Student: The target is an S-protein homolog from Asteroideae: MHLMRMLLATMMMLIVLRGRPVVHIQTEVNNLRFHCHSKDDDLGNGTRNAGEEYQIRFCLDVFGRLLFTCHFNWESKQREFYVYHQAPLTRTQPYCVRVWPNLECYWRVENDGFYIPQIFVPQPGDWVKRYWI

The starting antibody Fv is: VH: EVQLVQSGAEVKKPGESLKISCKGSGYTSKYDYVGWVRQMPGKGLEWMGIIDIEFSFARYSPSFQGQVTISADKSISTAYLQWSSLKASDTAMYYCAREPYTGDYFGEFDYWGQGTLVTVSS VL: QSVLTQPPSVSGAPGQRVTISCTGSSSNIGEDDYVHWYQQLPGTAPKLLIYGDDERPSGVPDRFSGSKSGTSASLAITGLQSEDEADYYCQSTDVDDFLSVFGGGTKLTVL

Backbone model:
Amino acid sequence: MHLMRMLLATMMMLIVLRGRPVVHIQTEVNNLRFHCHSKDDDLGNGTRNAGEEYQIRFCLDVFGRLLFTCHFNWESKQREFYVYHQAPLTRTQPYCVRVWPNLECYWRVENDGFYIPQIFVPQPGDWVKRYWI
Amino acid sequence: EVQLVQSGAEVKKPGESLKISCKGSGYTSKYDYVGWVRQMPGKGLEWMGIIDIEFSFARYSPSFQGQVTISADKSISTAYLQWSSLKASDTAMYYCAREPYTGDYFGEFDYWGQGTLVTVSS
Amino acid sequence: QSVLTQPPSVSGAPGQRVTISCTGSSSNIGEDDYVHWYQQLPGTAPKLLIYGDDERPSGVPDRFSGSKSGTSASLAITGLQSEDEADYYCQSTDVDDFLSVFGGGTKLTVL
């Protein structure tokens, strides 16, 4: 009985603490253009210059999955990919870290592509890169 | 209900150009994708590529990159598959299919066109 | 380039259970990759049978089921019927670049 109450409280805290993801798109290039959306939310067009950041803040559906897709344009290049794909509760995406209470996910835009930072990557030097085309 | 209606069968000679169409209706999101699938006579399905209609951004299987052009006209909800110079080996059935943009899954083709038979013979 | 391997053919008697395998690698059937299944009856366009590893679209009987384990996926058909005689294809999609691939297909014969 006491153990079951502790387990329920822990599960409820974990549900609350899954928190709100924040996707950070940081750019090292000027005049980065982008359009981001999910199934239900169209975030419109945006532009950022070198050293600036764009943030997408949203709530996780505890029982569903969420995809955010961004379409990027810079000079004559373009790329489209999922900047966030909701993972099962037991896993954290390789581009995300838990910074209580939020899940913080990072993409860095450079002149040769898109990178994730190595803050909590299990193997130093590993990068997930999505190239321009 | 989602419907995909493809253009009619084509009989062509090697070296000719061709553009076939796939007109959709009843899409559940402006972010739905349209894919193209080849089926050569007596063979299996081959994923050729997919297009984001809203942004006209096409992605190709490595086997088809540079061999065909996938394009779209979002104003009439139509995707296209195009060859600049047909080969006899392009003889096949070509299907278009809708991939719904959902928050749950990705990659599935839930509605298919009726197919366009392309015959290339000298 | 990723390849999904299916047996070329399987067979079963009416009322029996058959399974069709789809074997890939961690690069195309990983934890975040989904496997979808299609039925193609002779002379017709393919039809989505299973999506997201194990989900059934509306109108697909519950005797069709899908599963995924490791780098392999499986389609199971119970209560086999003559109308199930068709070609079956698995498909996987790379979550990072949206590129997809079909398996080679499996011809199901109902004896």

All structures and binding outcomes here are computed estimates, and none has been measured.

Numbering each chain sequentially, which way does VH F55→L shift affinity for the target?

Tutor: Downward; predicted affinity drops sharply. In CDR-H2, the F55 ring rests against target H35, H37 and H71. The leucine design yields no reliable model of the complex, so its contacts are unknown, but a branched side chain probably cannot cover those histidines as a flat ring does. The starting Fv remains the template.

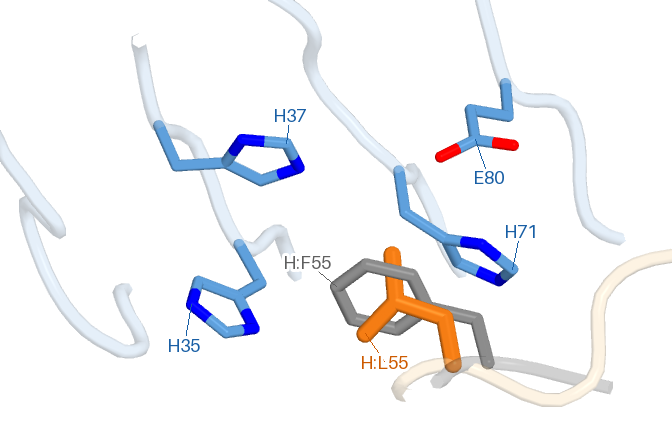
VH F55→L, with the old side chain gray, the new one orange, and target H35, H37, H71 and E80 blue. In every panel, a dashed line is a polar contact in that particular model; only those that persist from model to model count as bonds in the text.

Student: How would you characterise binding after VH Y101→D?

Tutor: Severely impaired, by prediction. This CDR-H3 tyrosine lies against target H37, S38, K39, L67 and T69, hydrogen bonding to T69 and the L67 backbone. With aspartate, the Fv cannot be placed with confidence. A short, charged side chain would likely leave that space unfilled and be costly to bury. Y101 stays.

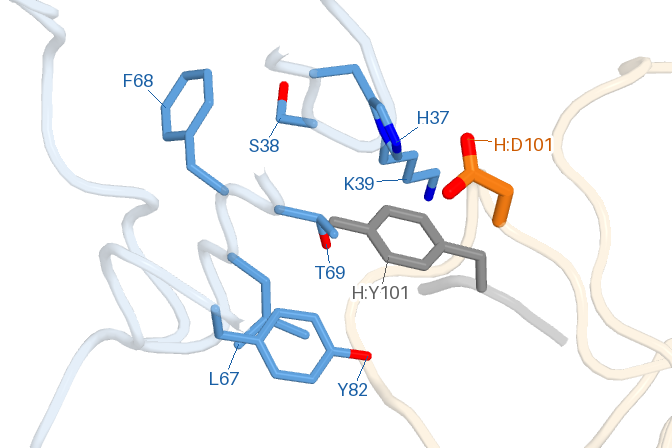
VH Y101→D among target H37, S38, K39, L67 and T69.

Student: What does VH D104→Y do to the interaction?

Tutor: It is expected to loosen it greatly, so the template stands. D104, in CDR-H3, only grazes target G64 and R65, and the tyrosine design has no dependable bound structure. Such faint contact doesn't explain the loss, though a negative charge near R65 may help, or the ring may not fit.

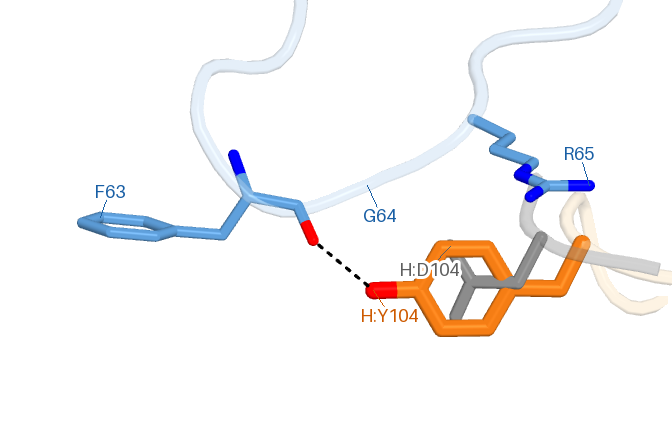
VH D104→Y beside target F63, G64 and R65.

Student: Does VL Y34→F retain, exceed or fall short of the template's binding?

Tutor: It falls short in the prediction and is set aside. Y34, in CDR-L1, leans on target R65 and hydrogen bonds to it. How the phenylalanine design sits is uncertain, but the swap removes only the hydroxyl, which suggests that a polar group is useful here.

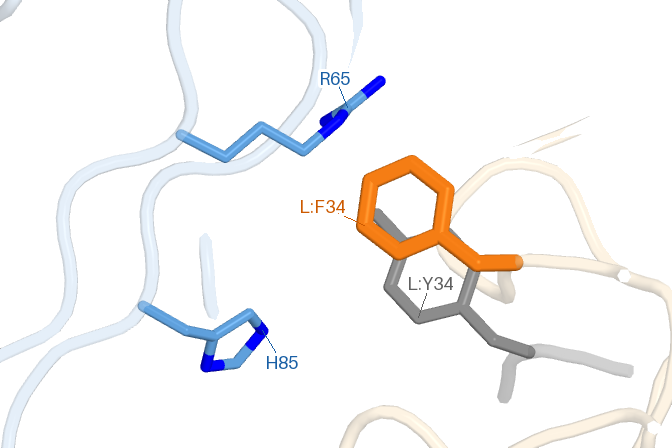
VL Y34→F with target R65 and H85.

Student: In which direction does VL E31→D move affinity?

Tutor: Neither; predicted affinity is about the same. E31, in CDR-L1, rests against target R91, which the shorter aspartate scarcely reaches. The charge is preserved, and that close contact seems to contribute little. The template keeps E31.

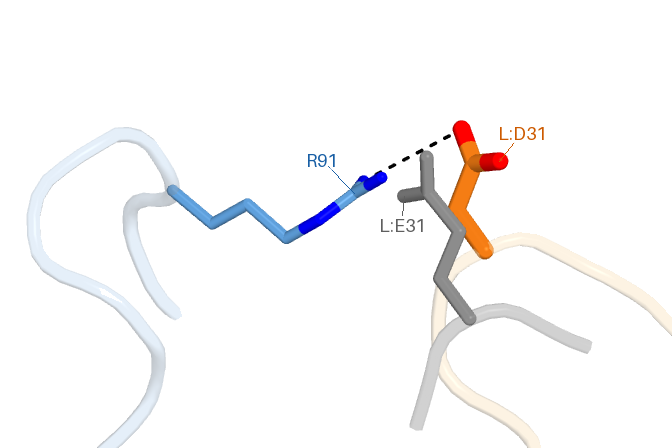
VL E31→D near target R91.

Student: What is the binding outcome of VH G103→L?

Tutor: Predicted binding is badly impaired, and glycine stays. The backbone of G103, in CDR-H3, hydrogen bonds to the backbone of target L66, while no trustworthy arrangement emerges with leucine. Glycine probably permits a close approach or a loop shape that a bulky side chain prevents.

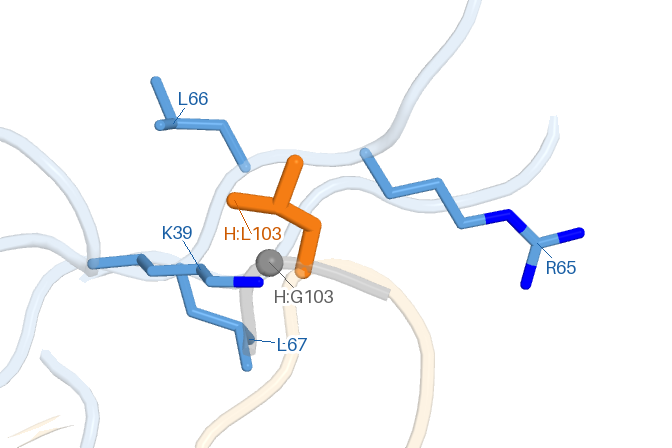
VH G103→L with target K39, R65, L66 and L67.

Student: How does VH Y101→I affect the interaction?

Tutor: It loosens the modelled interaction greatly, leaving the template as it is. There is no convincing complex to show what replaces tyrosine's packing and its bonds to target L67 and T69. Since hydrophobic isoleucine and charged aspartate both fare poorly, the site appears to favor a long, flat side chain with a polar tip.

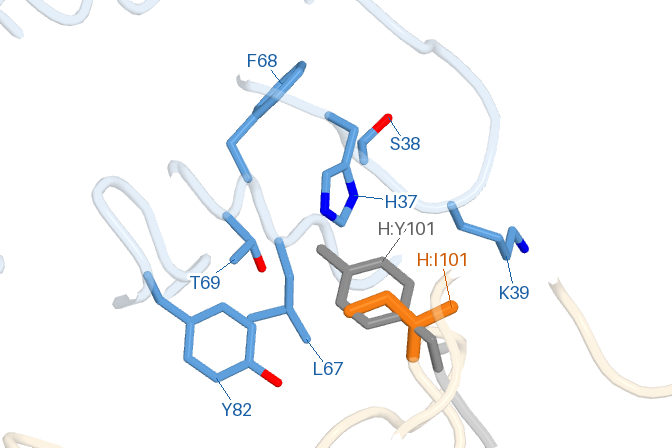
VH Y101→I among target H37, S38, K39, L67 and T69.

Student: How does VH Y33→K compare with the template?

Tutor: It exceeds it in predicted binding and becomes the new template. In CDR-H1, tyrosine's hydrogen bond to target E80 gives way to a lysine salt bridge. VH D52 also lies close to E80, so a positive charge may ease the repulsion between those acids. Elsewhere, VH F57 gains contact with target I133, while VL D96 loses a backbone hydrogen bond to target R130.

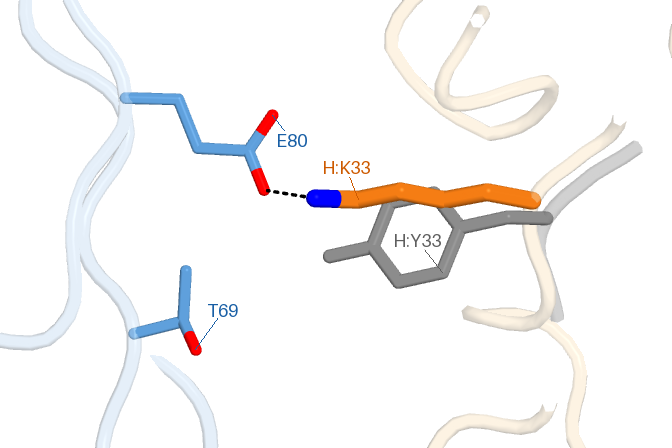
VH Y33→K beside target T69 and E80.

Student: With VH K33 in place, which way does VH I53→P shift affinity?

Tutor: Upward; affinity is predicted to rise, and the proline is carried forward. Neither residue at this CDR-H2 position touches the target consistently, and the salt bridge from VH K33 to target E80 disappears, so the contacts don't account for the gain. Proline restricts the backbone and might steady the loop bearing VH F55 and F57.

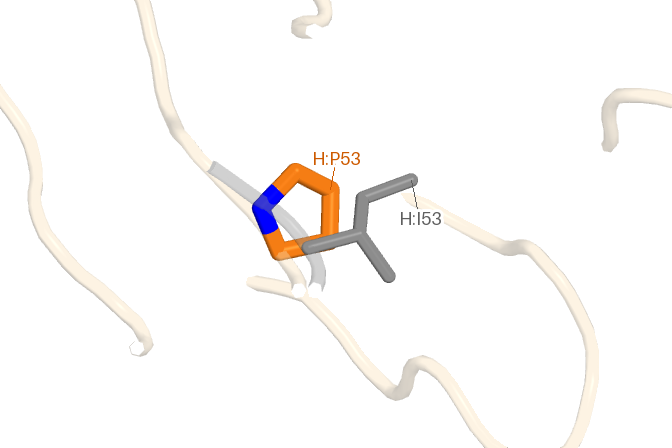
VH I53→P, with no target residue close enough to be drawn.

Student: How would you describe binding with VL Y34→D?

Tutor: Essentially unchanged in the prediction, so Y34 stays. In the current template, the tyrosine only brushes target R91. Aspartate forms a salt bridge with target R65, and VL E31 gains one with R91. The cost of taking charged groups out of water may cancel their attraction. Tolerance of aspartate fits a preference for polarity here, although the phenylalanine swap belongs to a different template.

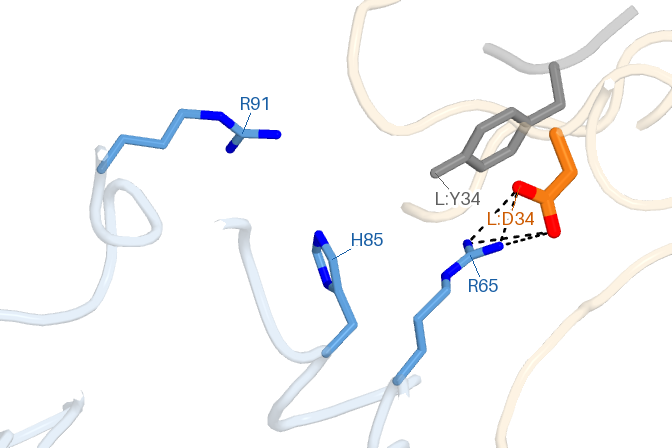
VL Y34→D with target R65, H85 and R91.

Student: What does VL E31→Q do to the interaction?

Tutor: Nothing notable; the computed interaction holds. Glutamate now hardly meets target R91, whereas glutamine lies against it and forms a hydrogen bond. VH G103 also regains its backbone bond to target L66. These contacts may merely offset the loss of a negative charge near arginine. The swap is not kept.

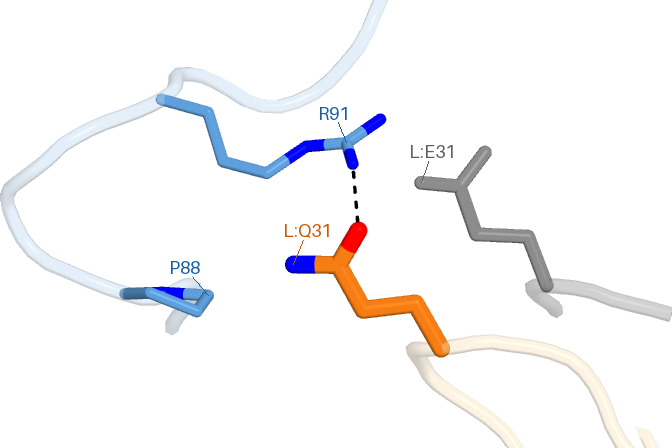
VL E31→Q near target P88 and R91.

Student: Does VL E31→D retain, exceed or fall short of the binding of this template, which carries VH Y33→K + VH I53→P?

Tutor: It exceeds it, by prediction, and joins the template. Both acids make only glancing contact with target R91, but neighboring residues gain hydrogen bonds: VL D32 to target H85, and VL Y34 to target Q86. The shorter side chain may let CDR-L1 settle differently. The same swap is neutral in the starting Fv, so its value appears to depend on the rest of the design.

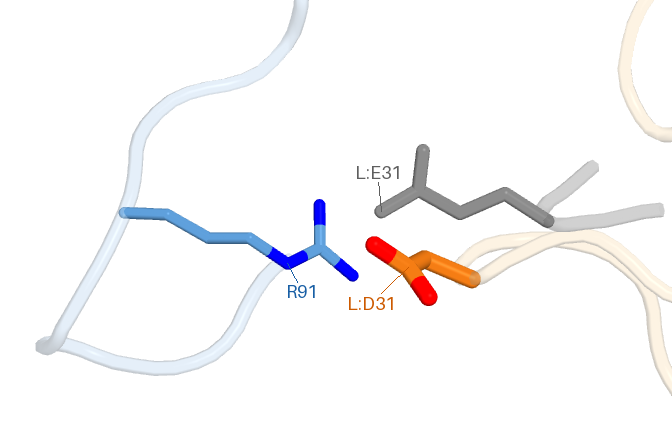
VL E31→D beside target R91.

Student: Where does VL F98→V take affinity?

Tutor: Downward; affinity is expected to drop, so F98 stays. Its ring, in CDR-L3, spans target E80, F81 and Y82, while valine reaches only Y82. VL D32 also loses its hold on target H85 and R91. VH K33 regains its salt bridge to E80, and VH D104 and F106 pick up contacts with H85, but these apparently cannot make up for the losses.

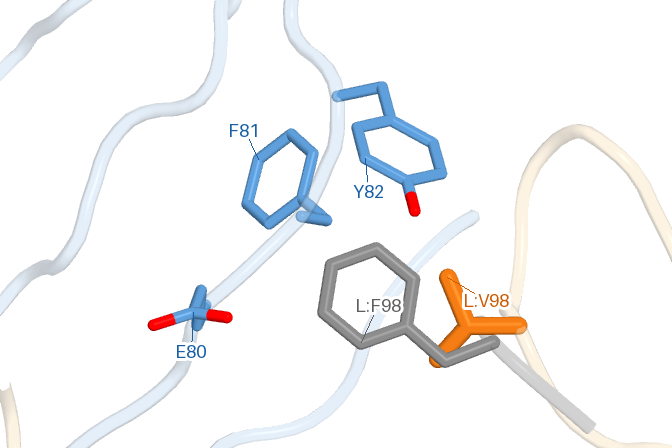
VL F98→V with target E80, F81 and Y82.

Student: What is the outcome for binding of VH Y105→P?

Tutor: Predicted binding is about unchanged. The CDR-H3 tyrosine skims target L67 and Q86, while proline sits against target Y82 and H85. VH K33 and VL V95 gain contacts with Y82, and VH Y101 takes over from VH F106 in packing against L67. However, backbone hydrogen bonds are lost from VH Y101 to target K39 and from VH G103 to L67. The trade seems even, and the template keeps Y105.

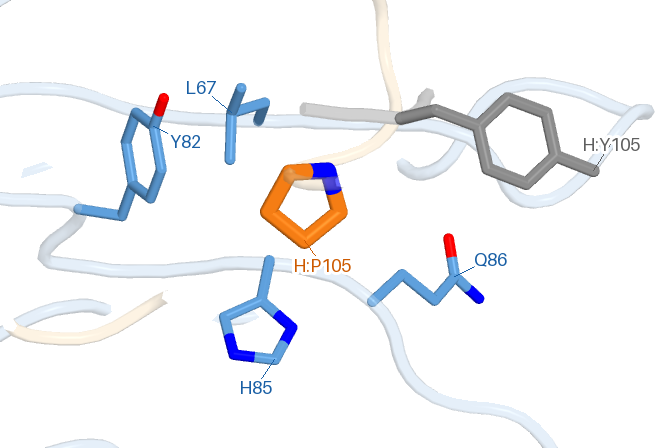
VH Y105→P among target L67, Y82, H85 and Q86.

Student: What effect does VH T28→N have on the interaction?

Tutor: Little; the interaction is predicted to hold, and T28 stays. This CDR-H1 threonine just reaches target K39, and asparagine makes no lasting contact. The backbone bond from VH Y101 to K39 is lost without evident cost, suggesting that neither it nor the threonine contributes much.

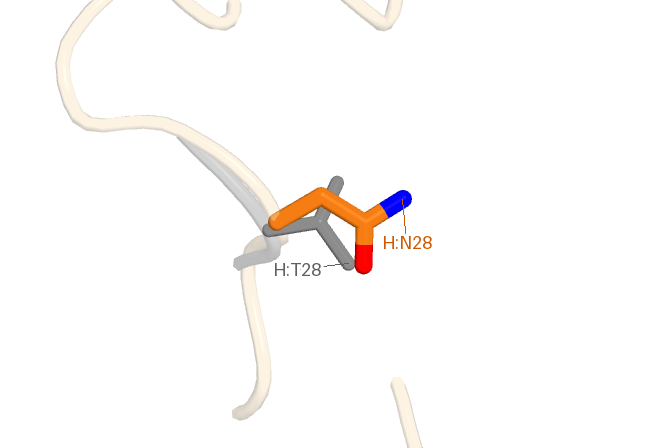
VH T28→N, with no target residue near enough to be shown.

Student: Which design is best overall?

Tutor: The one with VH Y33→K + VH I53→P + VL E31→D, which has a confidently modelled interface and is predicted to bind far better than the starting Fv. Its sequence is: VH: EVQLVQSGAEVKKPGESLKISCKGSGYTSKYDKVGWVRQMPGKGLEWMGIIDPEFSFARYSPSFQGQVTISADKSISTAYLQWSSLKASDTAMYYCAREPYTGDYFGEFDYWGQGTLVTVSS VL: QSVLTQPPSVSGAPGQRVTISCTGSSSNIGDDDYVHWYQQLPGTAPKLLIYGDDERPSGVPDRFSGSKSGTSASLAITGLQSEDEADYYCQSTDVDDFLSVFGGGTKLTVL

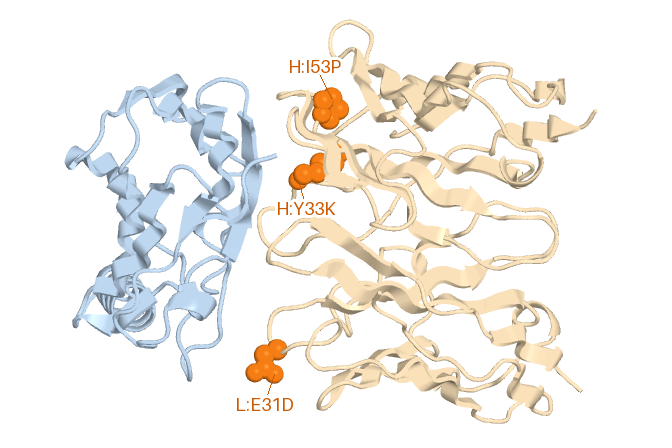
The whole final complex, with the target pale blue, the binder pale orange, and the side chains from VH Y33→K + VH I53→P + VL E31→D as orange spheres.

Student: What does this target want from a binder?

Tutor: The predictions favor aromatic side chains at the main packing sites: VH F55 against target H35, H37 and H71, VH Y101 along target H37 to K39 and bonding to L67 and T69, and VL F98 across target E80 to Y82. VH F57 and F106 add further aromatic packing, though no swap tests them.

Around these rings, the final model pairs opposite charges: VH K30 with target D42, VH D104 with target R65, VL D32 with target R91, and VL D96 with target R130. The predictions also favor a polar residue at VL 34, lysine at VH 33, proline at VH 53 and, on that background, aspartate at VL 31. The last three make no firm target contact in the final model, so they may act through local charge or loop shape.

The swaps to avoid, by these predictions, are smaller nonaromatic residues at VH 55, VH 101 and VL 98, bulky replacements for VH G103 or D104, and phenylalanine at VL 34. An extra salt bridge or hydrogen bond from CDR-L1 does not by itself promise tighter predicted binding.